The target is a DUF6431 domain-containing protein from Bacillota. Its site combines strands and loops rich in aromatic residues with a helical surface bearing hydrophobic and positively charged side chains.

Target sequence: MIKIHDFGIGLVEYGERGKKNDFPLFDECPNCKCLAHGNLHRNGYYWRYGITEEETSYIPICRLRCLGCKVNISILPDFLIPYFQHTVKTVLDRVNQILQNKRVNGSRQLLRFYLCRYLKCINWIHTFFISLGEISGKSGDIKKEAIKYMKMIHDFGESPFLRRSQGHLAKYLMAN

Starting minibinder, 64 residues: MREVEITEEEYEFYRDLVGHLALQKYGDGLDDPMAIVRSHFRRDKDGKIFVLMTDEVYEYLRNN

Structure prediction before any mutation:
């Protein structure tokens, strides 16, 4: 399981702090909801890249182990989309530039990959904003809807959107 | 499984794709799933780049 968490800092500072980041304490397991005391324990780290237009950082992701449900829980910073190496801002900015017919950094195949994942999740984004009472309908034009939701995610804030949408329909943003 | 020659431009895509698959499959169990990413690529003496075309990579390309 991946728990998306607000560390209050960006990729560079998170990378500089490394294992000294302020990792959260939970009252209950994020997965099974059992009492954390006696069940939820630190279970080391795994290391992965975080990539922006300017830099690549190699960062530790804290793992917890729940003895109640026997699941590992990874604490992912809210500037990362689960399983993506580029940050949420980098990914969505590239997709937005494609939607606006702008020149975009990245290989043609990579940009196609991001765009395809974003377009496939439009209904997932739509139902999330419906659940918040933010909208009441949707057009049949996929590109027009994609542009609309990109603006709505930007106005919400990319990282706040990742946190608030986690668990929606048991999926993550741009999940396959 | 075989190695396929790719361009420098294609390398960014394949690195990201293999990274995505490695994090999904091994991010829970390995301390360095990025080692799997690094092991999918080889650069020869002439600077040519090769990607290891695993079943997972190939299947993704067929469906996208």
């Amino acid at each position: 399981m991946i728990k998306i968490h607000d560390f209050g800092i960006g990729l560079v500072e998170y990378g500089e702090r490394g294992k000294k980041n302020d990792f959260p304490l939970f009252d209950e397991c994020p997965n099974c909801k059992c009492l954390a005391h006696g069940n939820l324990h630190r279970n080391g780290y795994y290391w992965r890249y975080g990539i922006t237009e300017e830099e690549t950082s190699y960062i530790p992701i804290c793992r917890l182990r729940c003895l109640g449900c026997k699941v590992n829980i990874s604490i992912l910073p809210d500037f990362l989309i689960p399983y993506f190496q580029h940050t949420v801002k980098t990914v969505l900015d590239r997709v937005n530039q494609i939607l606006q017919n702008k020149r975009v950094n990245g290989s043609r195949q990579l940009l196609r990959f991001y765009l395809c994942r974003y377009l496939k999740c439009i209904n997932w984004i739509h139902t999330f904003f419906i659940s918040l009472g933010e909208i009441s309908g949707k057009s049949g034009d996929i590109k027009k809807e994609a542009i609309k939701y990109m603006k709505m995610i930007h106005d919400f804030g990319e990282s706040p959107f990742l946190r608030r949408s986690q668990g929606h329909l048991a999926k993550y943003l741009m999940a396959n | 499984m075989r190695e396929v020659e790719i361009t420098e431009e294609e390398y960014e895509f394949y690195r990201d794709l293999v990274g995505h698959l490695a994090l999904q499959k091994y991010g829970d169990g390995l301390d360095d799933p990025m080692a799997i990413v690094r092991s999918h690529f080889r650069r020869d003496k002439d600077g040519k780049i090769f990607v290891l075309m695993t079943d997972e990579v190939y299947e993704y390309l067929r469906n996208n």

Every structure and binding verdict here comes from computation rather than measurement. Each candidate is made from, and compared with, the best design so far, called the working design. Residues belong to the binder unless marked as the target's.

## Candidate 1

Arg15's backbone hydrogen-bonds to target Gln85, His20 meets target Tyr83, Phe84 and Arg117, and Gly29 grazes target Arg63. What affinity change is expected for Arg15→Lys + His20→Tyr + Gly29→Glu?

Result: An increase, and all three are kept. Tyr20, in the first helix, retains histidine's partners but loses a hydrogen bond to the target backbone. Its larger ring may help, though no substitution is isolated.

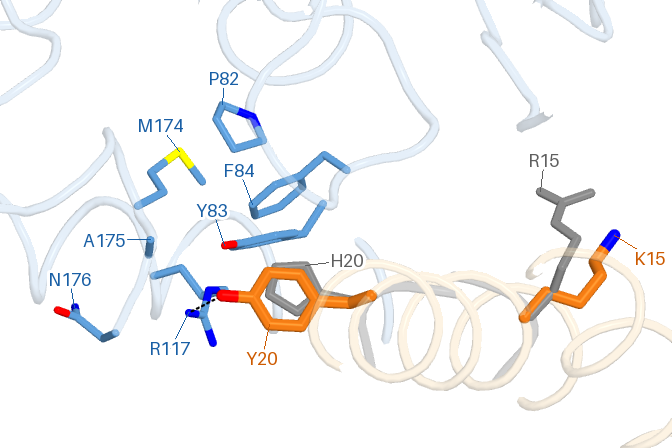
His20→Tyr + Arg15→Lys (old side chains gray, new orange), with target Tyr83, Phe84 and Arg117 in blue. Only one of the repeated predictions is pictured each time, with dashes for its possible hydrogen bonds; the text follows the consensus of the predictions, so the two can differ.

## Candidate 2

Glu9 contacts target Ser107 and Arg108, while Phe13 rests against target Gln109, Leu110 and Phe113. What does Glu9→Leu + Phe13→Met do to predicted binding?

Result: It greatly impairs it. Position 9 loses its hydrogen bonds and Met13 misses target Phe113; either loss could matter.

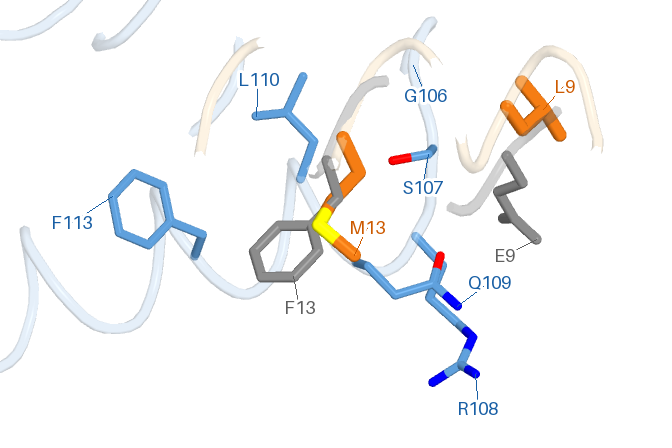
Glu9→Leu + Phe13→Met with target Ser107, Leu110 and Phe113.

## Candidate 3

Pro33, in the second helix, lies against target Tyr46. Does Pro33→Gln gain or lose predicted affinity?

Result: It loses a great deal, despite new hydrogen bonds to target Trp47, Tyr49, Tyr58 and Gln85. Met34 and Arg38 each lose a contact, suggesting that rigid proline positions this helix.

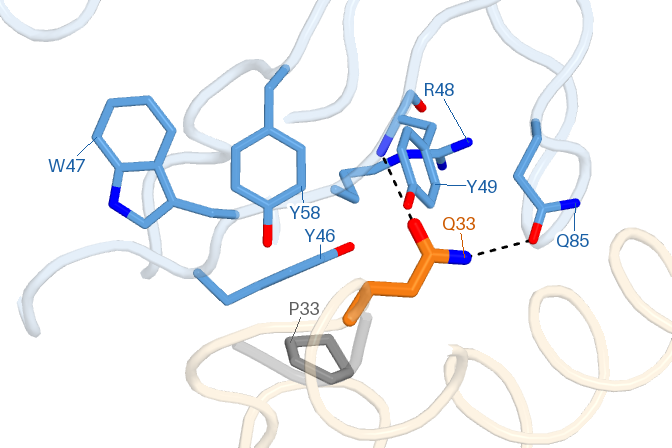
Pro33→Gln with target Tyr46, Trp47 and Gln85.

## Candidate 4

Tyr20 touches target Tyr83 and Phe84 and hydrogen-bonds to target Arg117. Is Tyr20→Trp harmful or helpful to the modelled complex?

Result: Helpful, and it joins the working design. Trp20 keeps those neighbors and adds target Phe113 and Ala175. Broader packing apparently outweighs losing the hydrogen bond.

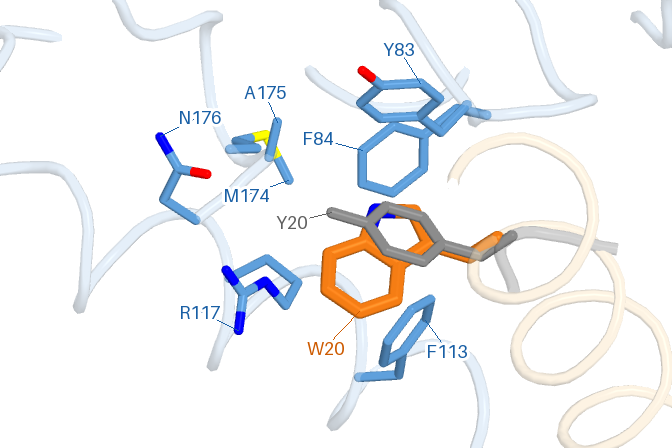
Tyr20→Trp with target Tyr83, Phe84, Phe113 and Arg117.

## Candidate 5

Loop residues Asp28, Leu30 and Asp31 all engage target Arg63, Asp31 through a salt bridge. Would Asp28→Glu + Leu30→Phe + Asp31→Gly bind more weakly or more strongly?

Result: Much more weakly, by prediction. The binder shifts, Glu28 reaches target Met1 and Tyr172, and position 31 loses its salt bridge and its backbone bond to target Trp47. Together, the changes probably unseat the loop.

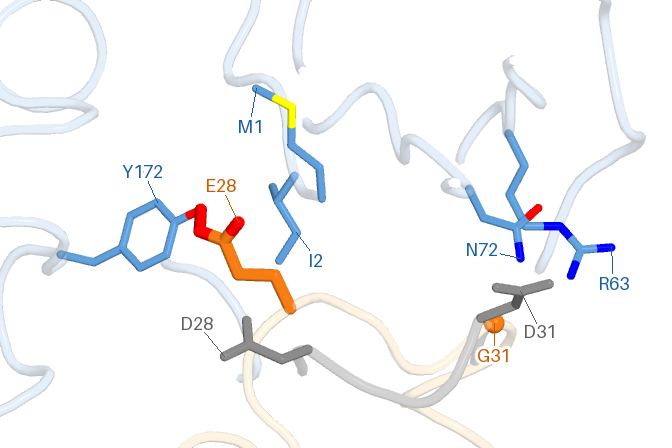
Asp28→Glu + Asp31→Gly with target Met1, Arg63 and Tyr172, the old binder overlaid on the new pose.

## Candidate 6

Leu17, in the first helix, brushes target Phe113. In what direction, if any, does Leu17→Lys move computed binding?

Result: Sharply downward. Lys17 presses against that ring, the binder shifts, and Tyr60 loses touch with it. A charge probably suits this hydrophobic patch poorly.

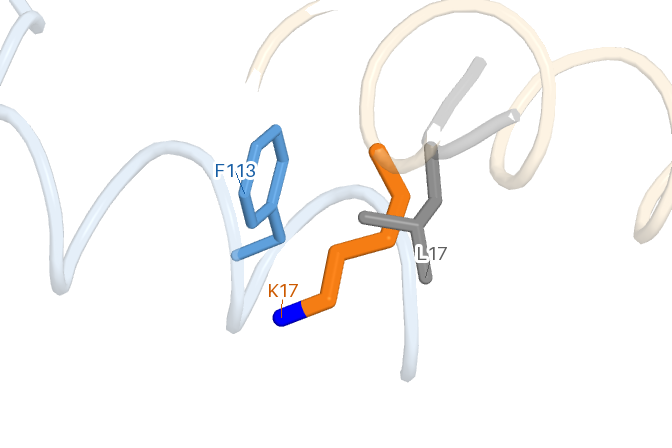
Leu17→Lys with target Phe113.

## Candidate 7

Lys15 bonds to target Gln85 through its backbone. What is the expected affinity change for Lys15→Ala?

Result: None to speak of, so lysine stays. The binder shifts, leaving Ala15 only glancing contact, while Glu12 gains a salt bridge to target Arg94. The long side chain seems dispensable.

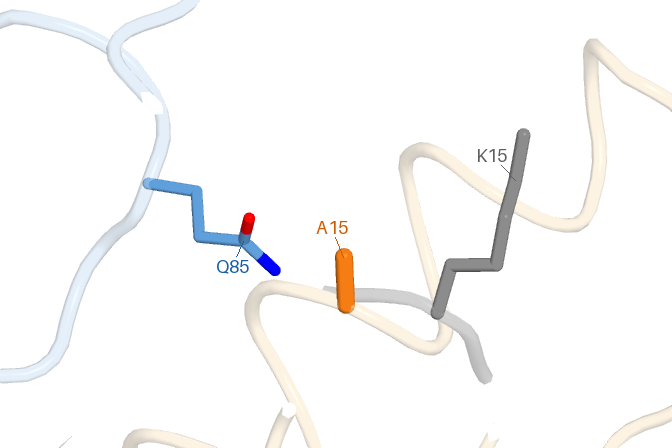
Lys15→Ala with target Gln85.

## Candidate 8

Asp16 hydrogen-bonds to target His86 and Tyr114 and touches target Leu110. How does Asp16→Pro affect modelled binding?

Result: It severely impairs it. Pro16 keeps the packing but neither hydrogen bond. Lacking a backbone amide hydrogen, proline may also distort the first helix.

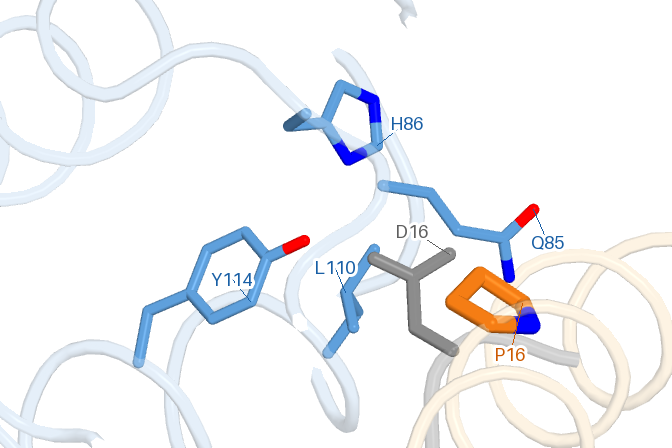
Asp16→Pro with target His86, Leu110 and Tyr114.

## Candidate 9

Phe13 nestles among target Gln109, Leu110 and Phe113. Is Phe13→Ile predicted to gain or lose affinity?

Result: It loses heavily. Like methionine earlier, isoleucine keeps the first two partners but misses target Phe113. Hydrophobicity alone seems insufficient without the aromatic ring's shape and reach.

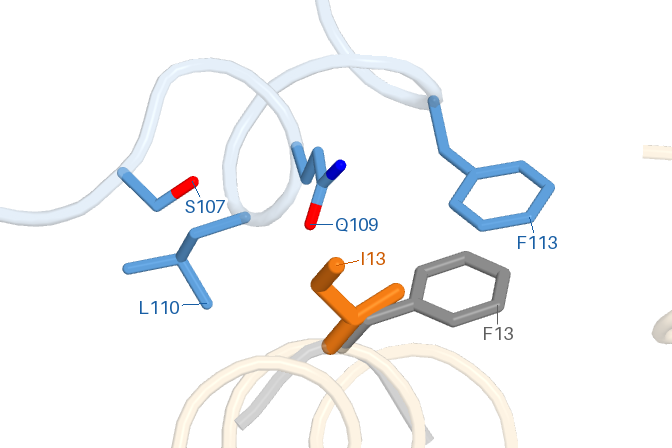
Phe13→Ile with target Gln109, Leu110 and Phe113.

## Candidate 10

Gly19 skims target Tyr83 and Gln85, Trp20 covers the aromatic patch around target Phe84, and Met34 meets target Arg48, Tyr49 and Tyr58. Is Gly19→Leu + Trp20→Leu + Met34→Val harmful or helpful?

Result: Very harmful in the prediction, which cannot place the binder reliably. Shrinking two packing residues while adding bulk at position 19 could spoil the fit, but no contacts are available to check this.

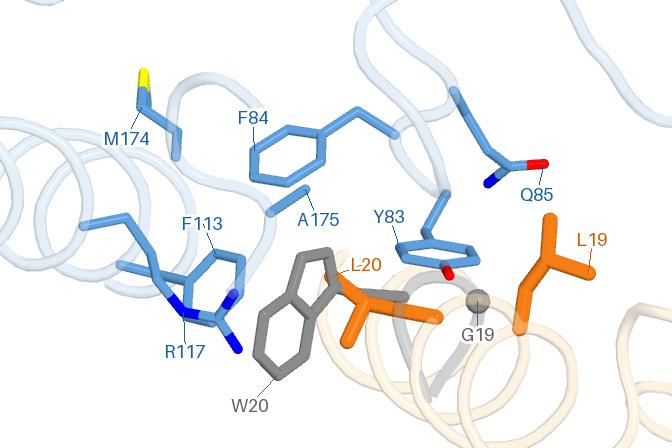
Gly19→Leu + Trp20→Leu with target Tyr83, Phe84 and Gln85.

## Candidate 11

Glu9 touches target Ser107 and Gln109 and hydrogen-bonds to the backbone of target Arg108. Would Glu9→Trp make predicted binding weaker or stronger?

Result: Weaker. Trp9 lies against target Gly106 and Ser107 but, like leucine, forfeits the bond to target Arg108. Added bulk apparently does not compensate.

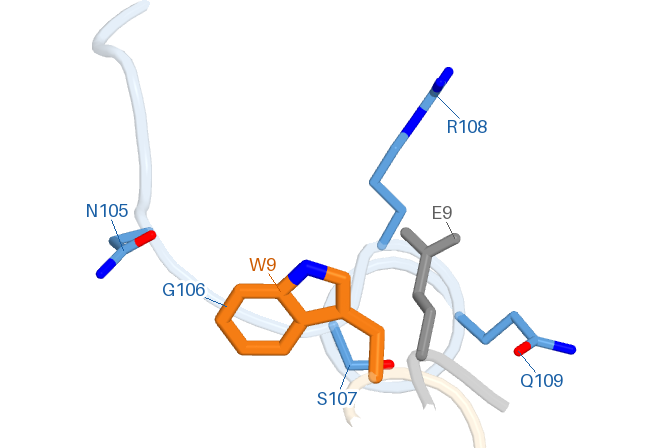
Glu9→Trp with target Gly106, Ser107 and Arg108.

## Candidate 12

Gln24, late in the first helix, leans on target Tyr83. Which way, if any, does Gln24→Met move predicted binding?

Result: Downward. Met24 keeps the same partner, so local contacts do not explain it. Elsewhere, Trp20 and Tyr60 part from target Phe113, which may contribute.

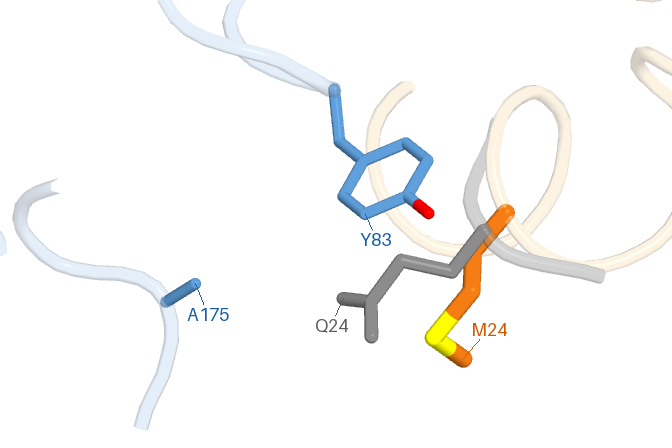
Gln24→Met with target Tyr83 and Ala175.

## Candidate 13

Glu10 and Leu17 lightly contact target Gln109 and Phe113, respectively, and terminal Asn64 hydrogen-bonds to target Lys120. What affinity change is expected for Glu10→Ser + Leu17→Glu + Asn64→Gln?

Result: A large decrease, with no dependable bound structure. Charge at position 17 is a plausible cause, given the lysine result, but the three effects cannot be separated.

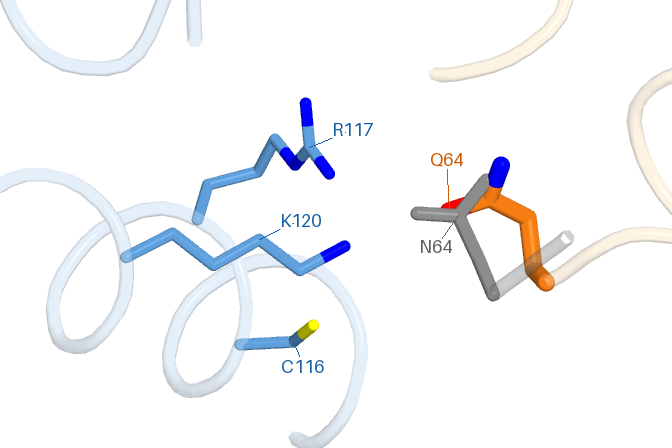
Asn64→Gln with target Cys116, Arg117 and Lys120.

## Candidate 14

Asp16 contacts target His86, Leu110 and Tyr114, while loop residue Glu29 hardly reaches target Arg63. What does Asp16→Glu + Glu29→Ala do to computed binding?

Result: It enhances it, and both are kept. Glu16 retains its bonds to target His86 and Tyr114, adds others to target Gln85 and the nearby backbone, and meets target Phe84 and Phe113. Ala29 makes no lasting contact. Glutamate's extra reach may help, though neither substitution is tested alone.

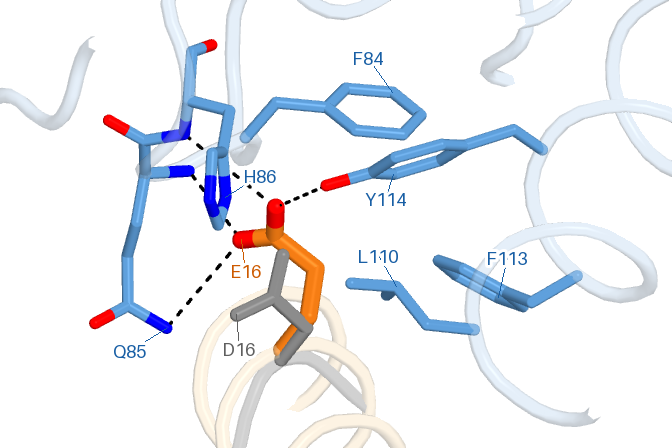
Asp16→Glu with target Gln85, His86 and Tyr114.

## Candidate 15

Leu23 touches target Arg48 and Tyr83, Asp31 engages target Trp47 and Arg63, and Met34 spans target Arg48, Tyr49 and Tyr58. Does Leu23→Tyr + Asp31→Pro + Met34→Ala gain or lose modelled affinity?

Result: It loses affinity. The binder shifts, Tyr23 trades target Arg48 for target Tyr172, Pro31 lacks the salt bridge, and Ala34 reaches only target Arg48. Reduced contact with the target's strands is a likely cause.

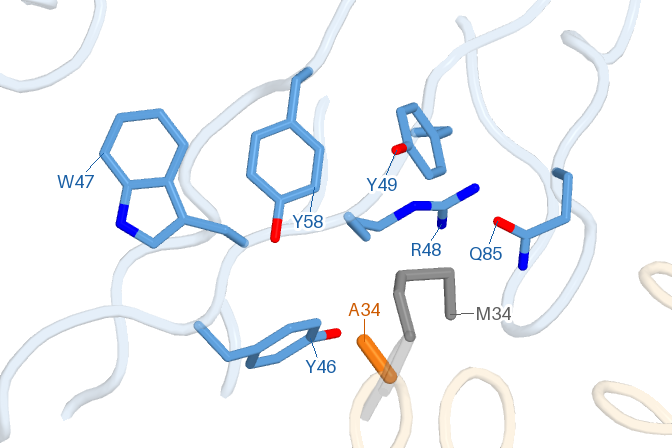
Met34→Ala with target Arg48, Tyr49 and Tyr58.

## Candidate 16

Lys15's backbone bonds to target Gln85, and Pro33 sits on target Tyr46. Is Lys15→Arg + Pro33→Gln harmful or helpful to the predicted complex?

Result: Very harmful. Arg15 preserves the backbone bond, while Gln33 moves to target Trp47, Arg48 and Gln85. Candidate 3 suggests that losing proline is the main cost.

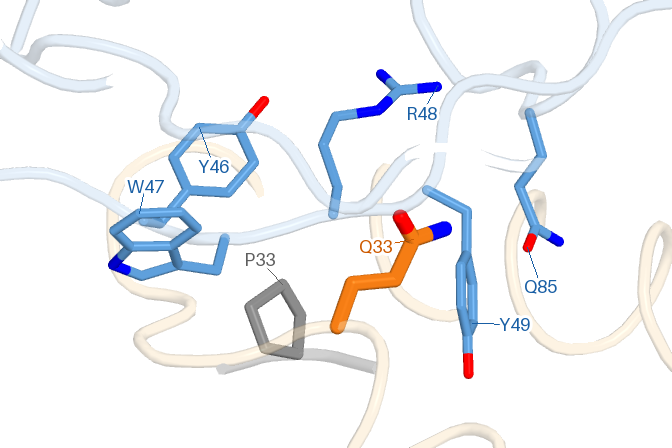
Pro33→Gln with target Tyr46, Trp47 and Arg48.

## Candidate 17

Pro33 still rests on target Tyr46 in the working design. Would Pro33→Gln alone make binding weaker or stronger?

Result: Much weaker, by prediction. Gln33 now merely grazes target Tyr83, and Arg38 loses its bond to target Tyr49. Glutamine's contacts vary between candidates while the penalty persists, pointing to proline's shape as the likely missing feature.

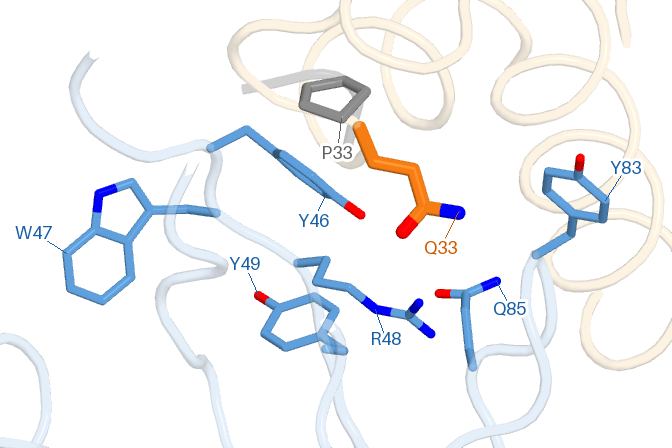
Pro33→Gln with target Tyr46, Tyr49 and Tyr83.

## The final design

Candidate 14 is best overall and is predicted to bind far better than the start. It carries Arg15→Lys + Asp16→Glu + His20→Trp + Gly29→Ala.

Final sequence: MREVEITEEEYEFYKELVGWLALQKYGDALDDPMAIVRSHFRRDKDGKIFVLMTDEVYEYLRNN

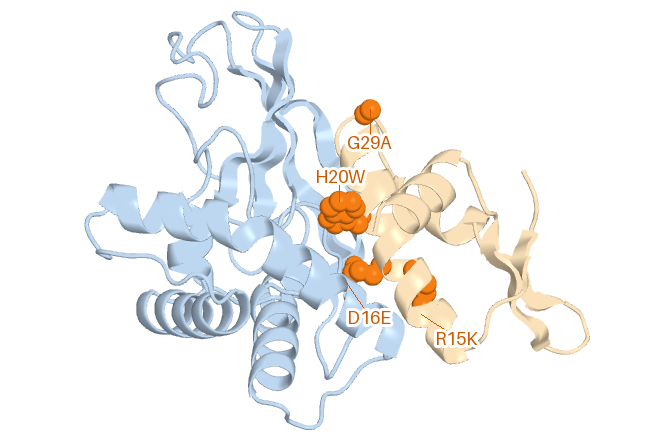
The final complex, with the target pale blue, the binder pale orange and side chains that differ from the start as orange spheres.

## What does this target want from a binder?

The predictions favor a first helix presenting aromatic Phe13, nonpolar Leu17 and broad Trp20 around target Phe113. They also favor an acidic residue at position 16, glutamate in the best design, hydrogen-bonding to target His86 and Tyr114. Polar Glu9 and Gln24 fare better than the hydrophobic replacements tried, whereas position 15 appears tolerant.

Against the target's strands, the predictions favor rigid Pro33. Acidic Asp31 facing target Arg63 and long, hydrophobic Met34 also look useful, though they are only changed alongside other residues.

The changes to avoid, on this evidence, are charge at position 17, proline at 16, glutamine at 33 and loss of the ring at 13 or, less certainly, at 20.